Nanobody design against a Spirulina universal stress protein

Target, Spirulina universal stress protein: MDKTPDQAIPFAEPKAITRILVAVDPRNTNPQVFAQALHLAQLHQSELHICHCLHDLLPPASGAFAGGSLGMYGGSFSPELFEQSQSLIQQEWERVNLWLQQFIDQAQSQGVKATAHHGEGDPGFYICKAAQDWHADLVVVGRRGRSGISEMLMGSVSNHVVHHAPCAVFVVQ

Starting nanobody, numbered sequentially along its chain: QVQLVESGGGLVQVGGSLRLSCVVSGSDFSSYFVGWYRQAPGKRREMVADIFSDGDTVYAGSVKGRFTISRDNAKKTSYLQMNNVKPEDTGVYYCRLLEGEGYWGQGTQVTVSS

Here is the predicted structure of the unmutated complex.
Amino acid sequence: MDKTPDQAIPFAEPKAITRILVAVDPRNTNPQVFAQALHLAQLHQSELHICHCLHDLLPPASGAFAGGSLGMYGGSFSPELFEQSQSLIQQEWERVNLWLQQFIDQAQSQGVKATAHHGEGDPGFYICKAAQDWHADLVVVGRRGRSGISEMLMGSVSNHVVHHAPCAVFVVQ
Amino acid sequence: QVQLVESGGGLVQVGGSLRLSCVVSGSDFSSYFVGWYRQAPGKRREMVADIFSDGDTVYAGSVKGRFTISRDNAKKTSYLQMNNVKPEDTGVYYCRLLEGEGYWGQGTQVTVSS
């Protein structure tokens, strides 16, 4: 019971970090999240994958569509408001694509091979599944989520990723 | 070497159904997730659905409850079942295999008519 195990420590060589996935969010823009991921990719000569999950995609079309609550504000469906809501949905997808391209361009300017994609759904779940299927060696996330304050200091997305990612996680303050 | 071929597009009436297929060659397929995207005339390509290697799925809100994505790893094929189609579902549908830099098919046209 009080015998001390062998004192020699079998120090390991570090595993190569060849594929880094970074989760970005235009609504919670800690610029260090991407900056640190890009820097790590430069140092390790890693491929960088930029991931965004559209959780609260669009102002509710049903809000502008107020006709979804018929009778509440005037009681009629407006084809013009419906078209506006569809146009806003399309505009947001276009903005995300253009926005993601800026990250790719920045990585390219630093000599880092980068790709991006975005999906829709629960961000923490999506990030972990993308990391698994892209075979990421490291996931980089910010500590705080978009809403931030509930349950104190850790965002729900970063908390989920830390607990469920299939690889090492780098949490950027 | 990786090739994706979409098929199954065509003309469909509002409220109708259509099934798209994406056959992949030159890839392991089973280890990577597949996304379906669409592009309406004059608009940019947008996500429709993703299916991960283990079968989990994610859908765009505009198609959730109406579209079903699936995969058959033995046939290296992904399917997109489109039910209760609407005019706004009109467009060119692409599949994407997220292996390395990502691969796209050439697309299949879906046209929803009233």
């Amino acid at each position: 019971m009080d015998k001390t195990p062998d004192q020699a420590i079998p120090f390991a060589e570090p595993k190569a970090i060849t594929r880094i996935l970074v989760a970005v969010d235009p609504r919670n823009t800690n610029p260090q999240v991407f900056a640190q991921a890009l820097h790590l990719a430069q140092l390790h000569q890693s491929e960088l994958h930029i991931c965004h999950c559209l959780h609260d995609l669009l102002p509710p079309a049903s809000g502008a569509f107020a006709g979804g609550s018929l009778g509440m504000y005037g009681g009629s469906f407006s084809p013009e408001l419906f078209e506006q809501s569809q146009s806003l949905i399309q505009q947001e997808w276009e903005r995300v694509n253009l926005w993601l391209q800026q990250f790719i361009d920045q990585a390219q300017s630093q000599g880092v091979k980068a790709t991006a994609h975005h999906g829709e759904g629960d961000p923490g779940f999506y990030i972990c599944k993308a990391a698994q299927d892209w075979h990421a060696d490291l996931v980089v996330v910010g500590r705080r989520g978009r809403s931030g304050i509930s349950e104190m200091l850790m965002g729900s997305v970063s908390n989920h990723v830390v607990h469920h990612a299939p690889c090492a996680v780098f949490v950027v303050q | 070497q990786v090739q994706l071929v979409e098929s199954g597009g065509g003309l469909v009436q509002v409220g109708g159904s259509l099934r798209l297929s994406c056959v992949v060659s030159g890839s392991d397929f089973s280890s990577y997730f597949v996304g379906w995207y669409r592009q309406a005339p004059g608009k940019r390509r947008e996500m429709v659905a993703d299916i991960f290697s283990d079968g989990d799925t994610v859908y765009a809100g505009s198609v959730k409850g109406r579209f079903t994505i699936s995969r058959d790893n033995a046939k290296k094929t992904s399917y997109l079942q489109m039910n209760n189609v609407k005019p706004e579902d009109t467009g060119v549908y692409y599949c994407r295999l997220l292996e390395g830099e990502g691969y796209w098919g050439q697309g299949t046209q879906v046209t929803v008519s009233s």

All structures and binding effects here are computer predictions, not measurements.

1. Q: The starting nanobody has no reliably placed contacts. Are D54->Q and V58->Y in CDR2, with G100->Y in CDR3, a good or bad idea for binding? A: Bad idea; predicted binding drops. The variant cannot be placed reliably either, so contacts offer no explanation. The start remains the reference, the best design so far.

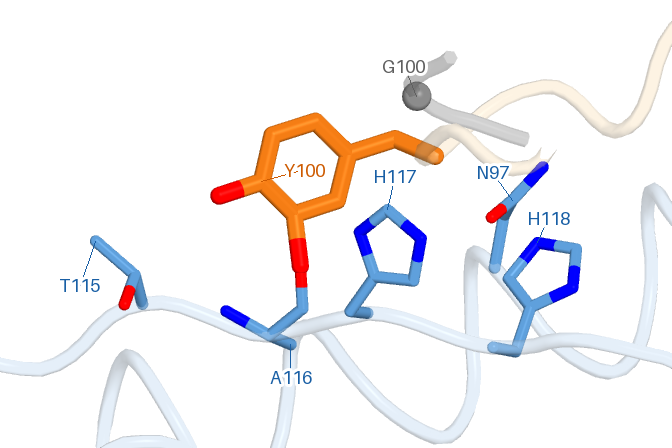
G100->Y near target T115, H117 and H118, with the old binder overlaid on the new pose (old side chain gray, new orange, target residues blue). Throughout, dashed lines are the polar contacts of just the one model drawn; the text follows the consensus of the predictions, so the two can differ.

2. Q: Does binding survive V58->K and Y59->S intact, at two CDR2 positions with no established contacts? A: No, it is predicted to weaken. Docking stays uncertain, leaving the cause unknown.

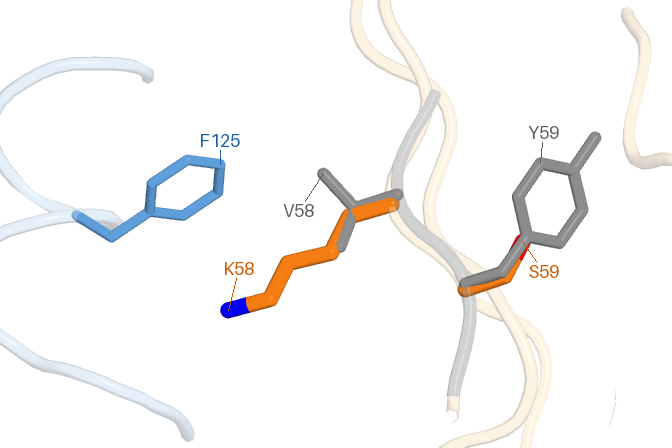
V58->K and Y59->S near target F125, with the old binder overlaid on the new pose.

3. Q: How does binding shift, if at all, with R96->W and G102->D, at CDR3 positions with no known partners? A: It shifts upward in the prediction, and this becomes the reference. The nanobody now docks convincingly, with W96 against target H117 and D102 against target T115. An aromatic ring plausibly suits that histidine better than arginine does, though neither substitution is tested alone.

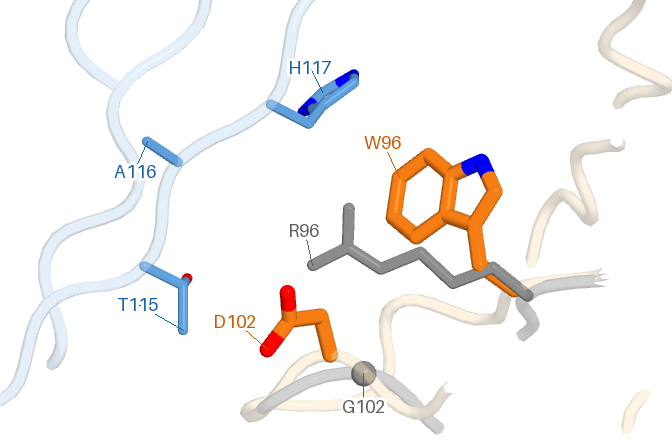
R96->W and G102->D beside target T115, A116 and H117.

4. Q: Binder Y32 (CDR1) rests on target H135, and binder F52 (CDR2) on target Y126, K129 and D133. Do Y32->F and F52->L improve affinity? A: No, predicted affinity drops sharply, and the docking becomes unreliable. Leucine may not cover the patch that the flat F52 ring spans, but Y32->F could also contribute.

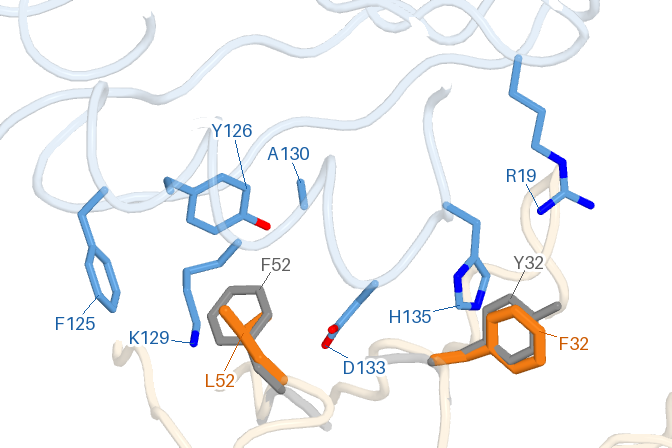
Y32->F and F52->L overlaid on the reference pose, near target Y126, K129, D133 and H135.

5. Q: Binder F33 (CDR1) contacts target A130 and D133, hydrogen-bonding the latter through its backbone. Binder D56 (CDR2) lies against target F125 and forms a salt bridge with K129. F33->Y and D56->S: good idea or bad? A: Bad idea; modelled binding falls steeply, with no trustworthy placement. Serine cannot keep the salt bridge, and tyrosine's hydroxyl may crowd the interface.

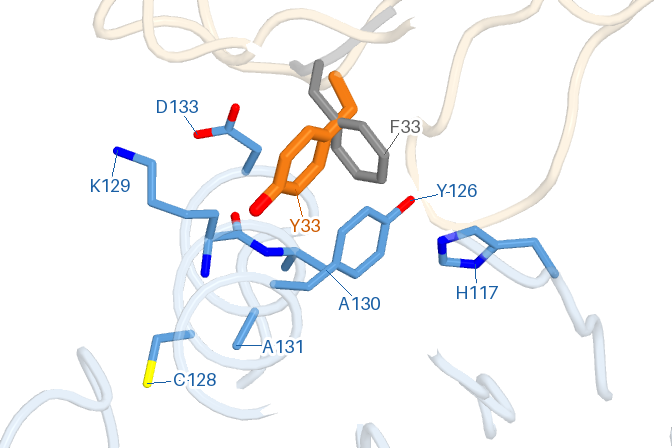
F33->Y overlaid on the reference pose, near target H117, A130 and D133.

6. Q: Binder D50 (CDR2) hydrogen-bonds to target Y126, which binder F52 also contacts. Does binding survive D50->N and F52->Y intact? A: No, it is predicted to weaken greatly, and the docking dissolves. Both substitutions are conservative, suggesting that this patch is particular about charge, space or both.

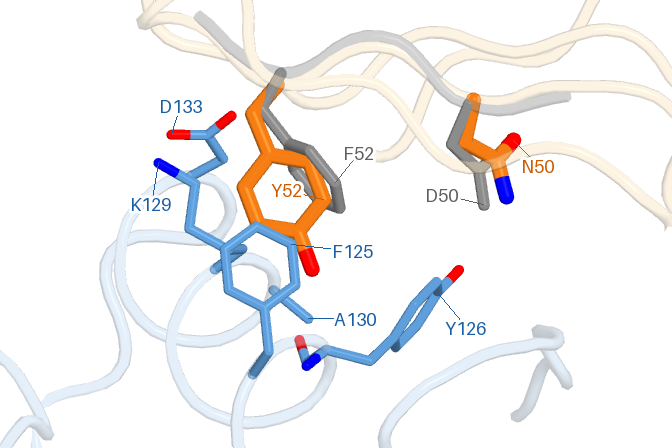
D50->N and F52->Y overlaid on the reference pose, near target Y126, K129 and D133.

7. Q: Binder Y32 meets target H135, F33 meets target A130 and D133, and D56 pairs with target K129. How does binding shift with Y32->K, F33->Y and D56->Q? A: It shifts far downward in the model, and no dependable complex emerges. As in round 5, tyrosine at 33 accompanies a lost charge at 56, so their effects cannot be separated.

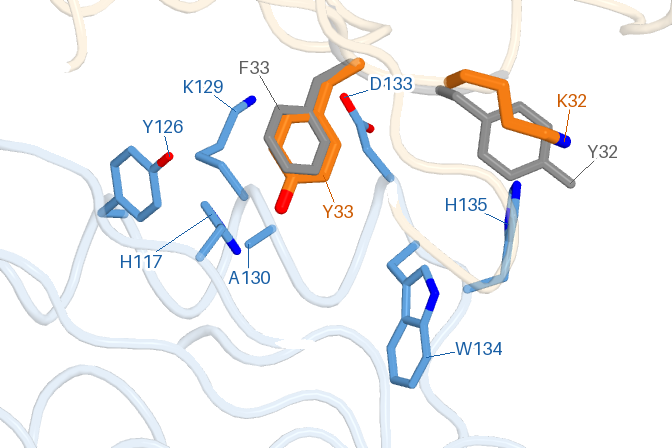
Y32->K and F33->Y overlaid on the reference pose, near target A130, D133 and H135.

8. Q: Binder S31 (CDR1) grazes target D133 and H135, while binder V58 sits against target Y126. Do S31->L and V58->N improve affinity? A: No, computed affinity drops heavily, and placement is uncertain. Polar asparagine may suit the aromatic ring poorly, or leucine may fit badly beside the aspartate.

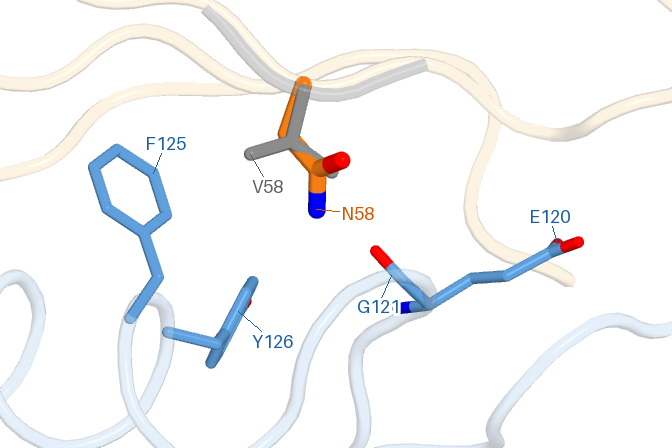
V58->N overlaid on the reference pose, near target F125 and Y126.

9. Q: Binder D50 bonds to target Y126, D54 forms a salt bridge with target K129, and E99 (CDR3) brushes target R19. Are D50->N, D54->S and E99->L a good idea? A: No; predicted binding plunges, with no credible docking. Removing three negative charges, two of them beside basic target residues, probably sacrifices electrostatic attraction.

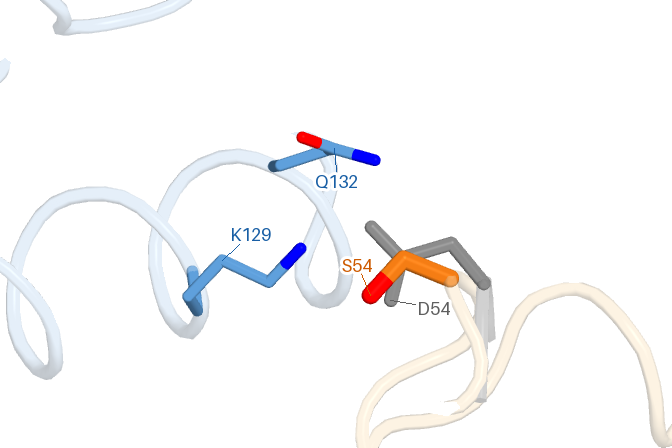
D54->S overlaid on the reference pose, near target K129 and Q132.

10. Q: Binder Y32 rests on target H135, Y59 has no lasting contact, and the G100 backbone bonds to target W134. Does binding survive Y32->H, Y59->F and G100->S intact? A: Yes, it is predicted to improve, giving a new reference. H32 keeps the H135 contact, and F59 skims target E120. S100 hydrogen-bonds to target R19 and E47 and, through its backbone, K113. Binder E99 takes over the backbone bond to W134 and binder L98 reaches target T115, while binder E101 loses its salt bridge with K113. The new polar network is a likely contributor, though it is not isolated.

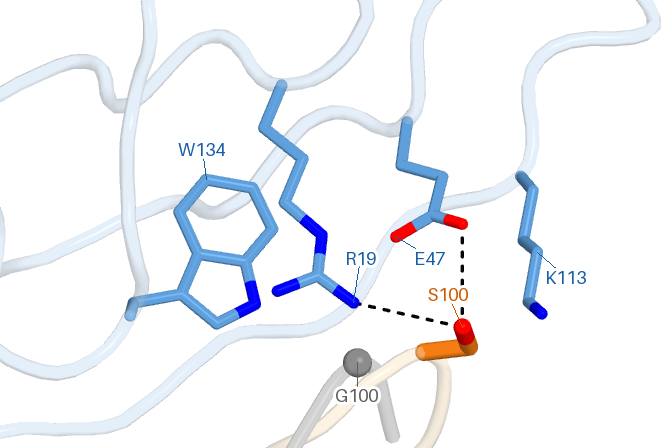
G100->S among target R19, E47, K113 and W134.

11. Q: Binder D50 bonds to target Y126, and S100 to target R19, E47 and K113. How does binding shift with D50->S and S100->P? A: It shifts steeply downward in the prediction, without a reliable docking. Proline has neither a hydroxyl nor a backbone NH to offer, and serine at 50 may fall short of Y126.

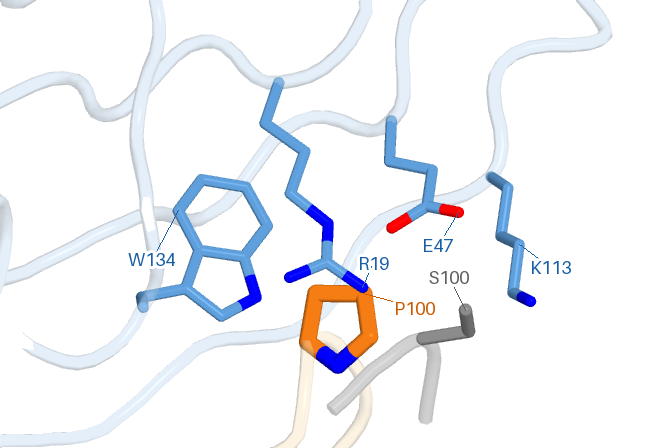
S100->P overlaid on the reference pose, near target R19, E47, K113 and W134.

12. Q: Binder H32 contacts target H135, and D102 contacts target T115. Do H32->F and D102->L improve affinity? A: No, predicted affinity drops. Both contacts persist, and binder Y37 reaches target H118, but binder L98 leaves T115. These sites may prefer polar side chains. Since F32 still docks here, F52->L looks the likelier culprit in round 4.

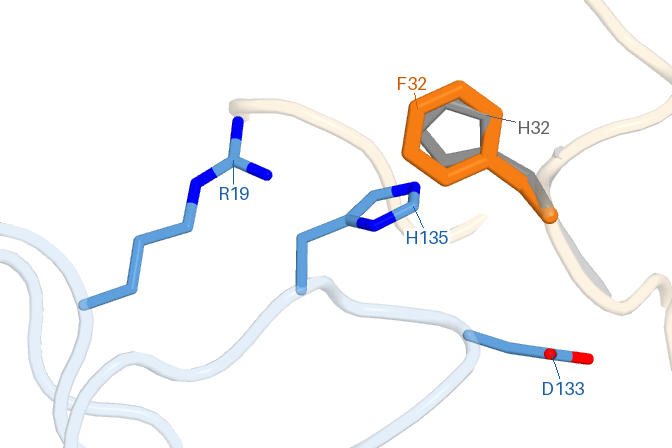
H32->F beside target R19, D133 and H135.

13. Q: Binder S53 (CDR2) bonds to target D133 through both side chain and backbone, and D102 touches target T115. S53->W and D102->G: good idea or bad? A: Bad idea; modelled binding falls sharply, and the docking is doubtful. Tryptophan probably overfills a site suited to a small hydroxyl, while glycine gives up the side chain at T115.

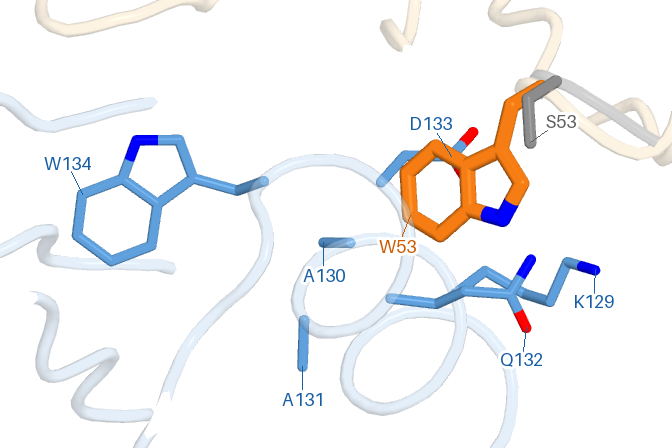
S53->W overlaid on the reference pose, near target K129, Q132 and D133.

14. Q: Binder F52 covers target Y126, K129 and D133, S100 bonds to target R19, E47 and K113, and D102 meets target T115. Does binding survive F52->Y, S100->G and D102->H intact? A: No, it is expected to weaken greatly, with no secure placement. Glycine at 100 allowed docking earlier, so suspicion falls more on F52->Y, shared with round 6, or on D102->H.

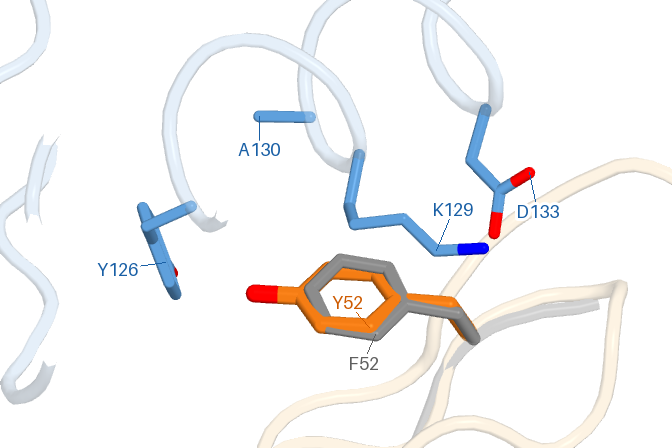
F52->Y overlaid on the reference pose, near target Y126, K129, A130 and D133.

15. Q: Binder S31 lightly contacts target D133 and H135, and V58 lies on target Y126. How does binding shift with S31->L and V58->L? A: It shifts far downward in the model, although the nanobody still docks and both leucines keep those contacts. Binder D50 loses Y126, and binder H32 trades H135 for a bond to the D133 backbone. Binder Y37 gains target H117. The larger side chains may push the loops out of place; S31->L also appeared in round 8.

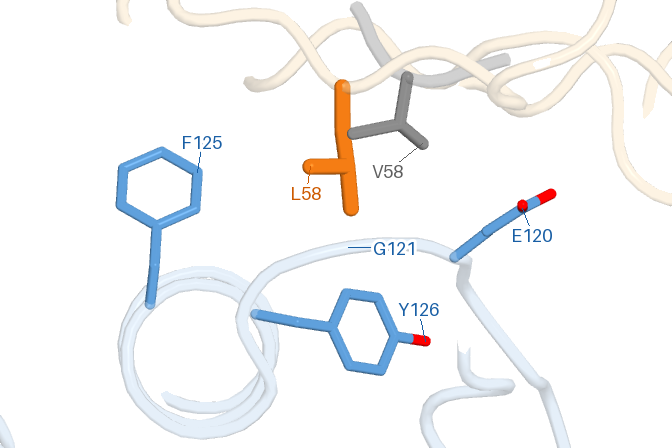
V58->L beside target E120, F125 and Y126.

16. Q: Binder T57 (CDR2) has no persistent contact, and binder L98 (CDR3) nestles against target H49, T115 and W134. Do T57->Y and L98->I improve affinity? A: Yes, predicted affinity improves, and both are kept. I98 holds the same partners, Y57 grazes target F125, and binder S53 gains a hydrogen bond to target Q132. Binder R44, R45 and D102 lose their contacts with target L98, N97 and T115, respectively. A subtly better fit is possible, but the contacts do not clearly explain the gain.

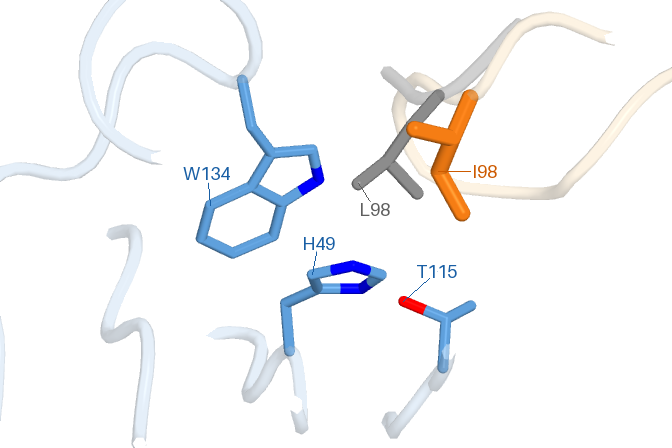
L98->I among target H49, T115 and W134.

The round 16 design is the best overall and is predicted to bind far better than the start. It carries Y32->H, T57->Y, Y59->F, R96->W, L98->I, G100->S and G102->D.

Final nanobody: QVQLVESGGGLVQVGGSLRLSCVVSGSDFSSHFVGWYRQAPGKRREMVADIFSDGDYVFAGSVKGRFTISRDNAKKTSYLQMNNVKPEDTGVYYCWLIESEDYWGQGTQVTVSS

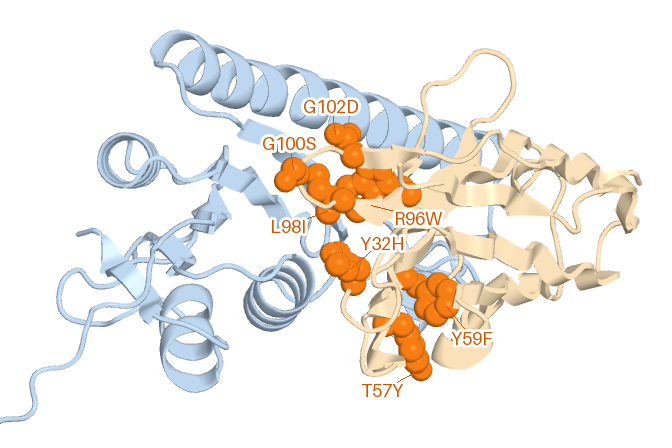
The final complex, target pale blue and binder pale orange, with side chains that differ from the start as orange spheres.

What does this target want from a binder? Along the target helix bearing F125, Y126, K129 and D133, the predictions favor binder aspartates at 54 and 56 for K129 and at 50 for Y126. They also favor phenylalanine at 33 and 52, a small hydroxyl at 53 and compact valine at 58. Near target H135, they favor binder S31 and H32.

On the target's strands, the predictions favor binder W96 against H117, I98 against H49 and T115, and S100 bonding to E47. Binder R44 and M47 add framework contacts with target E94 and W93.

They disfavor removing the CDR2 charges, replacing either phenylalanine even with tyrosine, enlarging 31 or 53, and putting proline at 100. Every round combines substitutions, so these single-position preferences remain inferences.